# A nanobody against a DUF306 domain protein

One tyrosine stands out at this site on a DUF306 domain-containing protein from Pseudomonadota. It sits in a loop, where the starting nanobody meets it with its framework and all three complementarity-determining regions (CDRs). All structures and binding outcomes here are computed, not measured in a laboratory.

Target sequence: MQNLLRADNIFAAICFFACTNICEAKGMSTIWYSELSLGGIHHGDSKKIVSEKLGSPDRQDDLRQNKAPRMIYPGLTVWLGENGGSVVFLRSADAKYCTPSDICPGMSFERAKETYTSMKISTRDGDRLSAYFGSPLSFKLIFEVENDRVVAIGAGYLASFDVRPK

Starting nanobody: QVQLQESGGGLVQPGGSLRLSCAASGRISSSNDMSWFRQAPGKEREFVAVAFRRTGSLFYADSVQGRFTVSRDDAKNTVYLQMNSLKPEDTAVYYCAIHELDSRGKIEFYWGQGTQVTVSS

In silico complex, binder last:
């Protein structure tokens, strides 16, 4: 009984100090390049790396109607650039694809704002809003919110794209 | 610390072409991407195109896809924008931008001063 309590105290102390230090830093106030990821897929990953991590997509759009190529998975869409075919940005609508700071679709918007402290509202229409963390014109996270809940998260180079639900 | 100078703007008729250039100078990290933005009077600045250095990938706004081509010359730290099939709605000040990682992995973003493009008959 004492051994189990001592082991728990050691792990609890380590987690408590690490958690306390992170909480005292009050989340992330400036976008880091490493945060541009959803479900372990990062901006700049090659198409090959995406396939190695996630397997074959449900659909690939190699569209020639003035739209970027896409790899489409259940709850995750990956937009690729031309000439090299690397990830430009991602959109997650599924709780299994979260940011590196563990913000996931389905969580409260308040939780997201506590984590990304310099977030700004870009649009608002009734119970729906979009917010971003990072550059308004380039690298950012973007959050689609309904009724104070995150319904989707975009990550990457999103300057001219609206991350809208279909 | 990083200076960006755009050139190649001017007046052109609808359906015409222009080529913009932007040279970056100063201290430039190896982790940079070079991009074009534009701002029409009374509108917000909007993304046009980006050339990613590390991956070589190119990406375009939907409104210019198929008409504009971005390219870069890494030896000269220069990005180009070939604009074809120009329309009056392409009229704007065009800005070059570069973003790069600082020593801590924070994204830094620098603007050029802009070059005017006017598409009018």
């Amino acid at each position: 009984m004492q051994n189990l309590l001592r082991a728990d105290n050691i792990f609890a102390a380590i987690c408590f100090f690490a958690c306390t230090n992170i909480c005292e830093a009050k989340g992330m106030s400036t976008i880091w390049y490493s945060e541009l990821s959803l479900g372990g897929i990062h901006h700049g990953d090659s198409k090959k790396i995406v396939s190695e991590k996630l397997g074959s997509p449900d659909r690939q759009d190699d569209l020639r109607q003035n739209k970027a190529p896409r790899m489409i998975y259940p709850g995750l869409t990956v937009w690729l650039g031309e000439n090299g075919g690397s990830v430009v940005f991602l959109r997650s609508a599924d709780a299994k694809y979260c940011t590196p700071s563990d913000i996931c679709p389905g969580m409260s918007f308040e939780r997201a704002k506590e984590t990304y402290t310099s977030m700004k509202i870009s649009t608002r229409d009734g119970d729906r809003l979009s917010a971003y963390f990072g550059s308004p014109l380039s690298f950012k996270l973007i959050f689609e919110v309904e009724n104070d809940r995150v319904v989707a998260i975009g990550a990457g180079y999103l300057a001219s794209f609206d991350v809208r639900p279909k | 610390q990083v200076q960006l100078q755009e050139s190649g703007g001017g007046l052109v008729q609808p359906g015409g072409s222009l080529r913009l250039s932007c040279a970056a100078s100063g201290r430039i990290s190896s982790s940079n991407d070079m991009s074009w933005f534009r701002q029409a009077p009374g509108k917000e600045r909007e993304f046009v195109a980006v050339a990613f250095r590390r991956t070589g990938s190119l990406f375009y706004a939907d409104s210019v896809q198929g008409r504009f081509t971005v390219s870069r010359d890494d030896a000269k730290n220069t990005v180009y924008l070939q604009m074809n099939s120009l329309k009056p709605e392409d009229t704007a000040v065009y800005y070059c931008a570069i973003h790069e990682l600082d020593s801590r992995g924070k994204i830094e973003f620098y603007w050029g001063q802009g070059t005017q493009v006017t598409v009018s008959s």

Numbering runs sequentially along each chain, with no antibody scheme, making that tyrosine Tyr157. Each trial places substitutions in the template, the best nanobody so far.

## Trial 1: S57D

Ser57 in CDR2 hydrogen-bonds to the target's Ser86 and pairs backbones with its Asn83. If S57D is introduced, the predicted verdict for binding is severe impairment. No reliable complex emerges, so contacts cannot explain the loss.

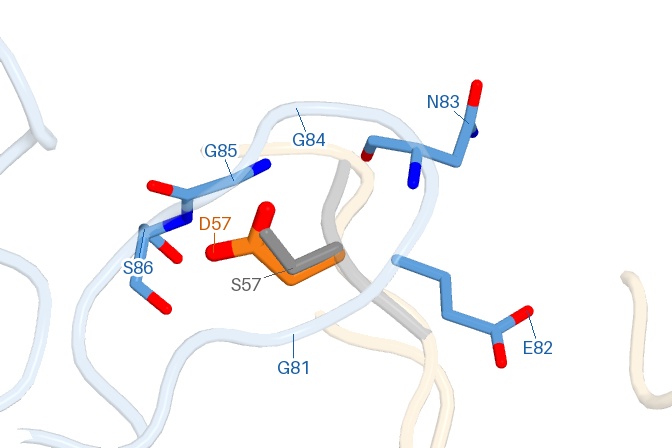
S57D overlaid on the earlier pose, with the old side chain gray, the new one orange and target residues Gly81 to Ser86 blue. These views use one predicted model apiece and draw its polar contacts as dashes; some don't hold up in repeat predictions, and the text doesn't count them.

## Trial 2: L58T

Leu58 in CDR2 pairs backbones with target Glu82 and leans against Asn83. For L58T, the model expects binding to hold, and the template stays. Threonine keeps the backbone bond and hydrogen-bonds to Asn83, suggesting that leucine's hydrophobic contact is replaceable.

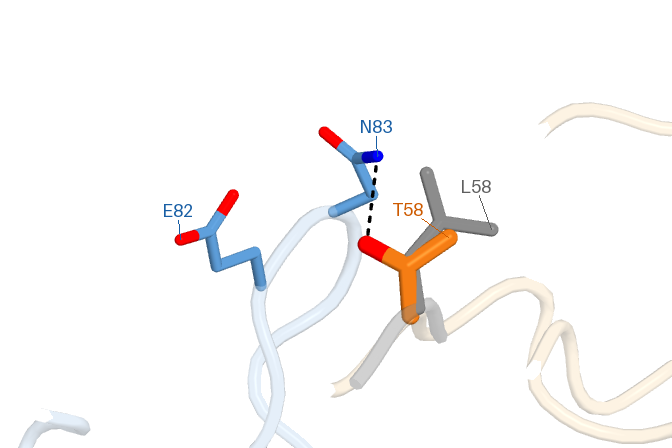
L58T beside target Glu82 and Asn83.

## Trial 3: S57L/F59K

In CDR2, Ser57 bonds to target Asn83 and Ser86, while Phe59 lies against target Ala68, Val88, Phe89 and Phe161. Carrying S57L/F59K, the modelled complex appears far less stable than the template's. Its geometry is uncertain. Losing a hydroxyl or bringing charge into a hydrophobic patch could each be responsible.

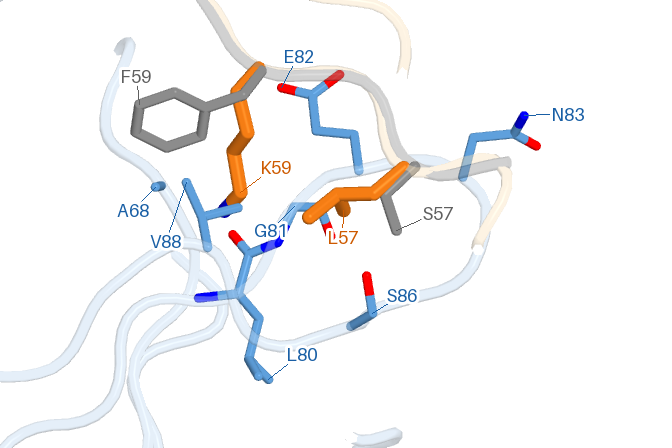
S57L/F59K overlaid on the earlier pose, near target Ala68, Asn83, Ser86 and Val88.

## Trial 4: S35D/F59I

Ser35 in CDR1 hydrogen-bonds to target Tyr157, and the binder's Phe59 covers the hydrophobic patch. The S35D/F59I variant is predicted to bind far worse. The model cannot place it convincingly, and either a carboxylate beside Tyr157 or the missing ring might be the cause.

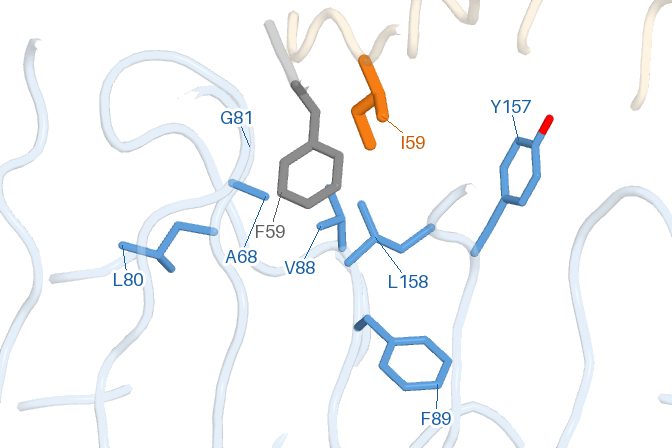
F59I with target Ala68, Val88, Phe89 and Tyr157.

## Trial 5: F59V

Here only Phe59 changes, giving up the ring that touches target Val88 and its hydrophobic neighbours. The computed effect of F59V on binding is strongly detrimental. No dependable pose results. Valine is also hydrophobic, so the patch probably needs phenylalanine's reach or flat face.

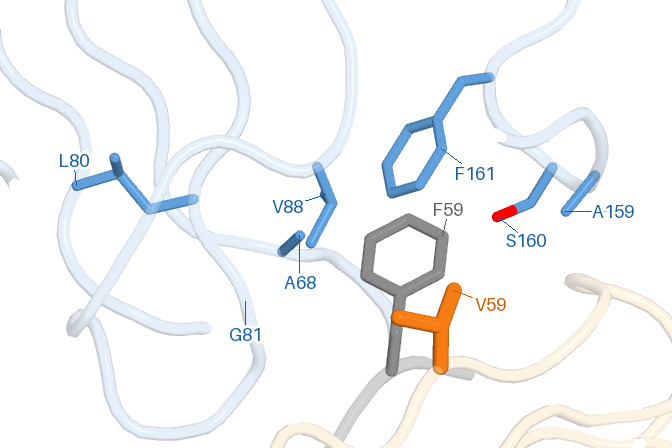
F59V with target Ala68, Val88 and Phe161.

## Trial 6: L58I/K106A

Leu58 runs alongside target Glu82 and Asn83, and Lys106 in CDR3 rests on target Thr30 and Trp32. Built from the template, L58I/K106A is predicted to be much the weaker binder. Isoleucine keeps leucine's contacts, while alanine only grazes the target from Thr30 to Trp32. The binder's Phe59 and Tyr60 also lose target Phe89 and Glu82, respectively. These scattered losses may add up, but neither substitution can be singled out.

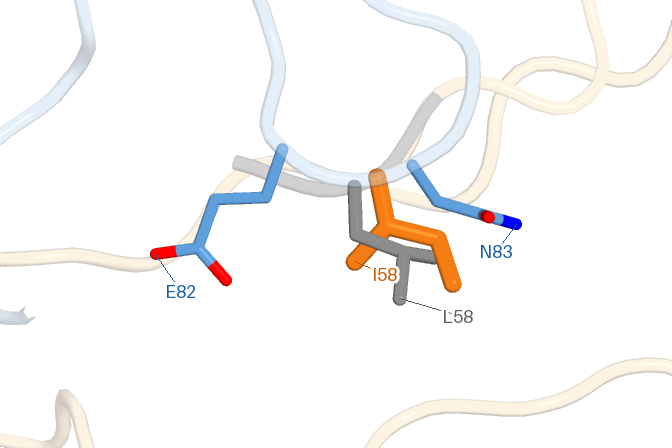
L58I beside target Glu82 and Asn83.

## Trial 7: L101I

Leu101 in CDR3 touches Tyr33, a helical residue of the target. If L101I is introduced, the predicted verdict is improvement, and this variant becomes the template. Isoleucine touches the same tyrosine. Its branching near the backbone may fit the ring better, although the contacts show no clear cause.

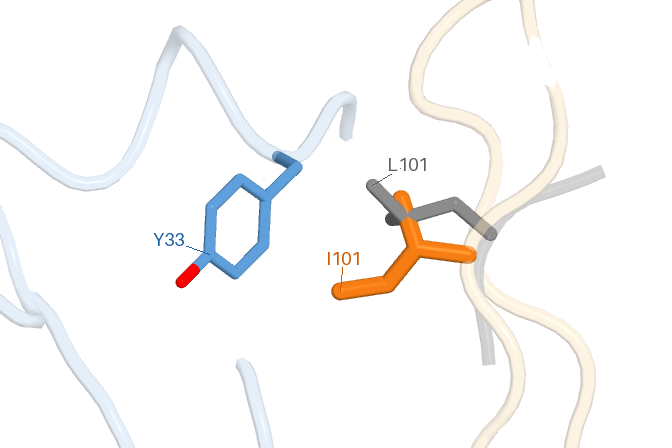
L101I against target Tyr33.

## Trial 8: S57H/I101V

Ser57 bonds into the target loop around Ser86, and the newly adopted Ile101 meets target Tyr33. For S57H/I101V, the model expects binding to fall sharply. It finds no trustworthy arrangement. Histidine may crowd the loop, or valine may cover too little of Tyr33.

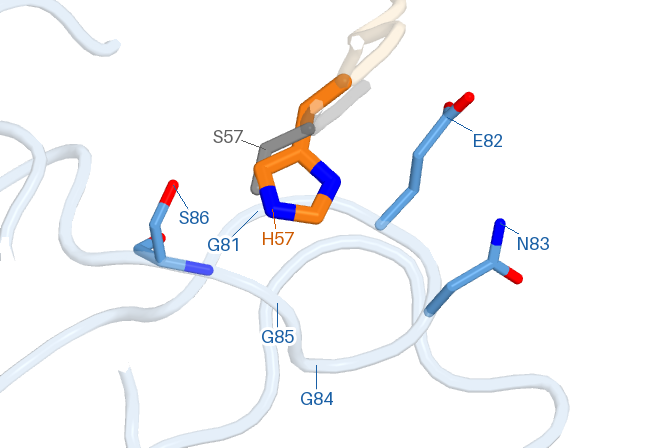
S57H beside the target loop from Gly81 to Ser86.

## Trial 9: E100L/F109D

Neither Glu100 nor Phe109, both in CDR3, makes lasting contact with the target. Carrying E100L/F109D, the modelled complex appears more stable, and both substitutions join L101I in the template. Leu100 still has no steady partner, but Asp109 hydrogen-bonds to target Ser135 and Ser138. The binder's His99 also switches its hydrogen bond from target Ser138 to Tyr157. The gain could reflect a more polar residue near the serines or an indirect adjustment of CDR3, and cannot be assigned to either substitution.

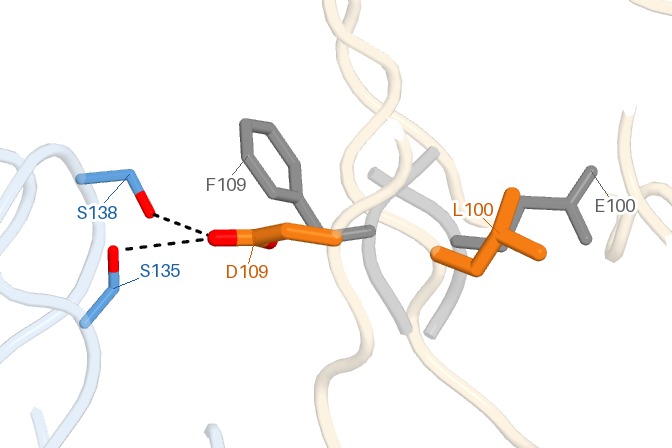
E100L/F109D with target Ser135 and Ser138.

## Trial 10: S57Q

In this template, Ser57 bonds to the backbone and side chain of target Ser86. The S57Q variant is predicted to bind worse. Glutamine reaches the backbones of target Gly81 and Ser86 but loses the side-chain bond, and the binder's Leu58 slips off target Asn83. The longer side chain probably fits this loop less neatly.

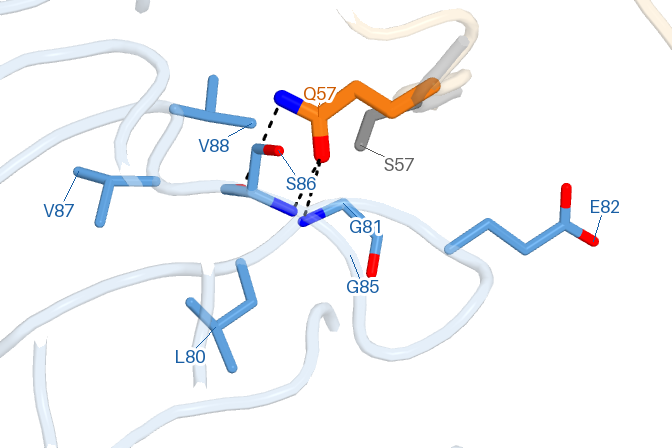
S57Q with target Gly81, Glu82 and Ser86.

## Trial 11: L58M

Leu58 still pairs backbones with target Glu82 and touches Asn83. The computed effect of L58M is neutral, so leucine stays. Methionine reproduces those contacts, consistent with a position that works largely through its main chain.

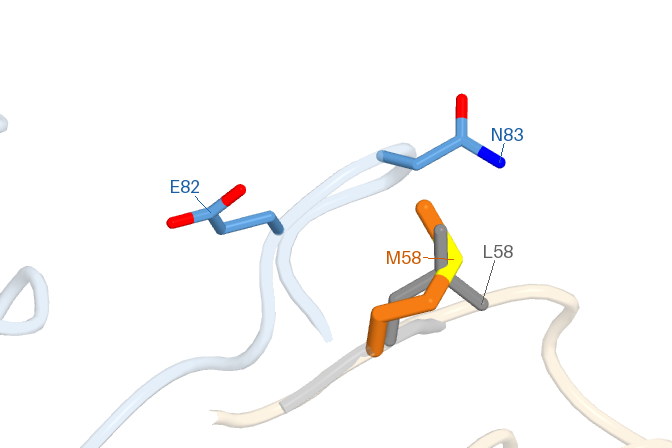
L58M beside target Glu82 and Asn83.

## Trial 12: S57D/I107N

Ser57 holds target Ser86, while Ile107 in CDR3 spans target Tyr33 and Phe139. Built from the template, S57D/I107N is predicted to be the weaker binder. Asp57 hydrogen-bonds along the target backbone from Glu82 to Ser86 and to the Ser86 hydroxyl, but Asn107 has no stable partner. Lost packing against the aromatic pair seems the likelier cost, though it is not isolated here.

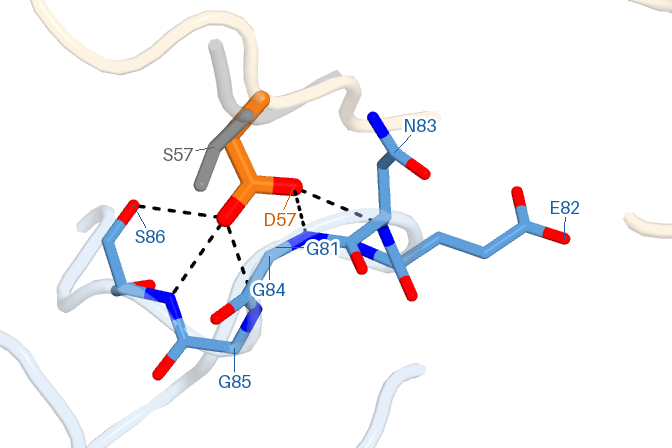
S57D beside target residues Gly81 to Ser86.

## Trial 13: D109T

The binder's Asp109 hydrogen-bonds to target Ser135 and Ser138. If D109T is introduced, the predicted verdict is essentially no change, and aspartate stays. Threonine merely brushes Ser138, while framework Arg45 gains contact with target Leu137. The aspartate's bonds therefore look dispensable, and the earlier gain may owe more to removing Phe109 or changing Glu100.

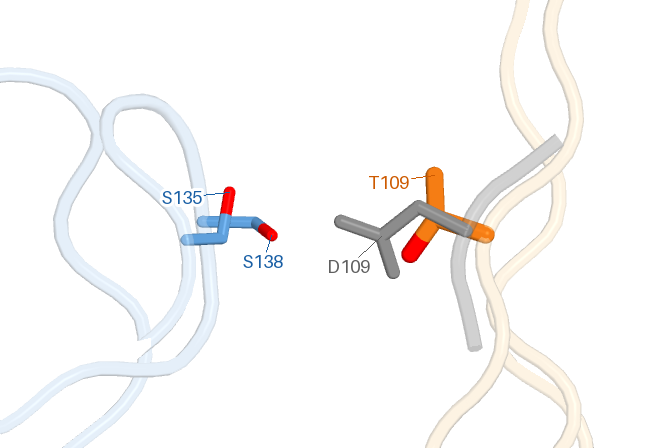
D109T with target Ser135 and Ser138.

## Trial 14: R104L

Arg104 in CDR3 lies against target Trp32. For R104L, the model expects binding to hold, leaving the template unchanged. Leucine hardly reaches the indole ring, which suggests that this contact contributes little.

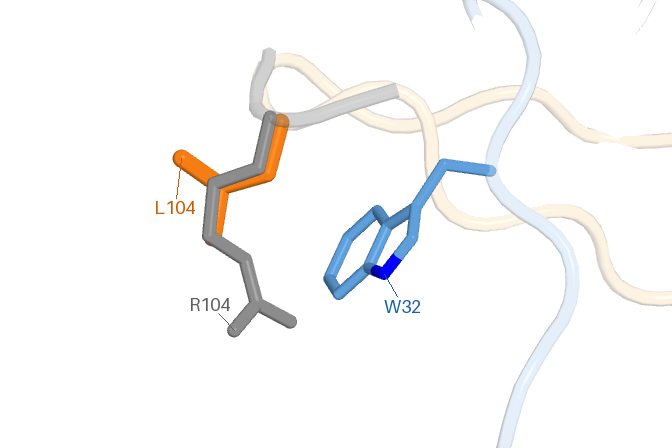
R104L beside target Trp32.

## Trial 15: S57D/K106A

Ser57 bonds to target Ser86, and Lys106 rests on target Thr30 and Trp32. Carrying S57D/K106A, the modelled complex appears about as stable as the template's, and the pair is not adopted. Asp57 again bonds along the target loop, whose backbone amides plausibly suit a short carboxylate, and Ala106 keeps contact with Trp32. Each substitution featured in a large loss on the starting design, so the surrounding sequence seems to matter.

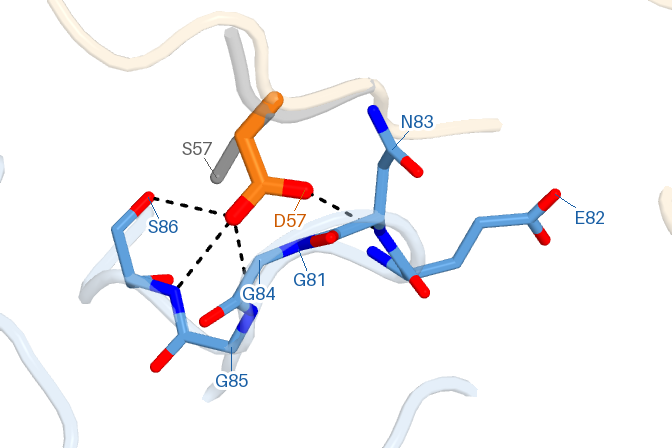
S57D with the target loop from Gly81 to Ser86.

## Trial 16: I101D

The binder's Ile101 sits against target Tyr33. The I101D variant is predicted to bind worse. Aspartate scarcely touches the ring, and a short, charged side chain is presumably a poor replacement for hydrophobic packing.

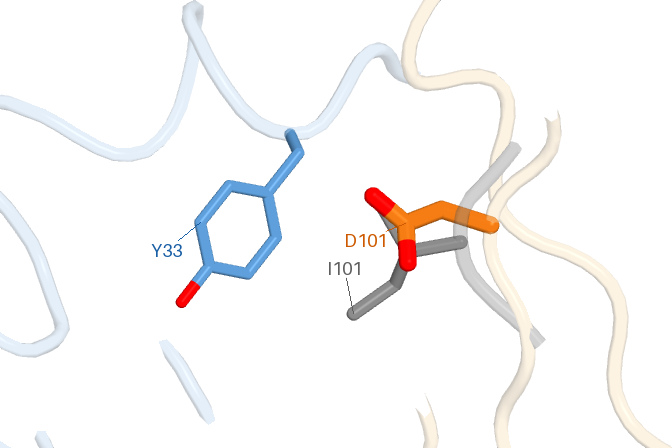
I101D beside target Tyr33.

## Trial 17: F52L

Phe52 in CDR2 nestles among target His43, Val88 and Tyr157. The computed effect of F52L is strongly detrimental. No credible bound structure remains to inspect, but leucine probably cannot span those residues as a broad aromatic ring does.

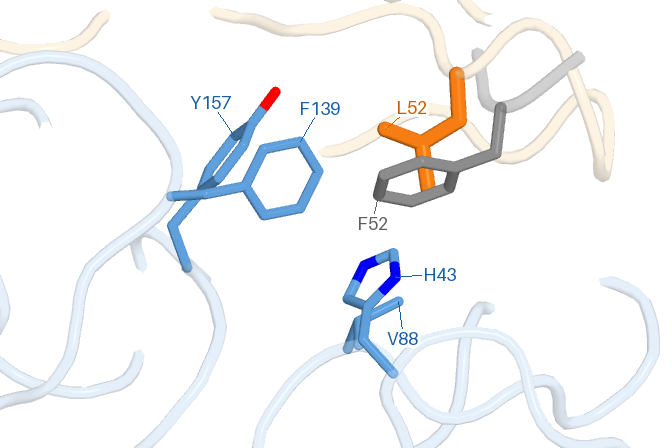
F52L with target His43, Val88, Phe139 and Tyr157.

## Trial 18: T55P/L58F

In CDR2, Thr55 touches target Gly44 and Ser86, and Leu58 meets target Glu82 and Asn83. Built from the template, T55P/L58F is predicted to be the weaker binder. Proline makes no persistent contact, and phenylalanine keeps only the backbone bond. The binder's Gly56 and Ser57 also lose hydrogen bonds to target Asn83 and the Ser86 backbone. Proline may distort the turn, although the bulkier Phe58 could contribute.

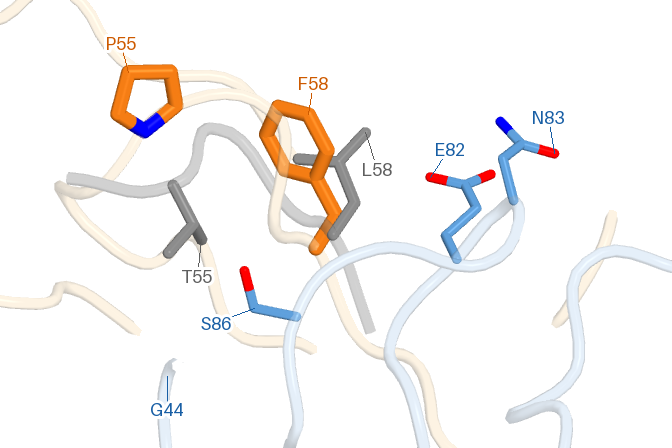
T55P/L58F with target Gly44, Glu82, Asn83 and Ser86.

## What the target wants

The best design is the trial 9 variant, carrying E100L/L101I/F109D. It is predicted to bind far better than the starting nanobody, with a confidently modelled interface.

Final nanobody: QVQLQESGGGLVQPGGSLRLSCAASGRISSSNDMSWFRQAPGKEREFVAVAFRRTGSLFYADSVQGRFTVSRDDAKNTVYLQMNSLKPEDTAVYYCAIHLIDSRGKIEDYWGQGTQVTVSS

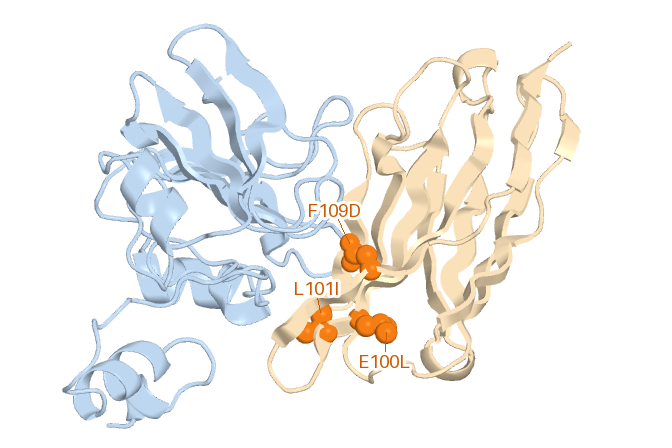
The final complex, with the target pale blue, the nanobody pale orange and the E100L/L101I/F109D side chains as orange spheres.

The predictions favor aromatic rings at binder positions 52 and 59, the first against target His43, Val88 and Tyr157, the second against Ala68, Val88 and Phe161. They also favor hydrophobic side chains facing target Tyr33, with isoleucine the best tried at binder positions 101 and 107. Leu100 is favored together with a small polar residue, aspartate or threonine, at 109.

Along the target loop from Gly81 to Ser86, the models prefer an intact CDR2 turn with serine at 57, tolerating aspartate only in some backgrounds. Binder position 58 accepts threonine or methionine, and 104 accepts leucine. The predictions argue against smaller aliphatic residues at 52 or 59, bulky ones at 57 and aspartate at 101. Less certainly, since they appear only in paired substitutions, they also disfavor aspartate at 35, proline at 55, isoleucine or phenylalanine at 58, lysine at 59 and asparagine at 107.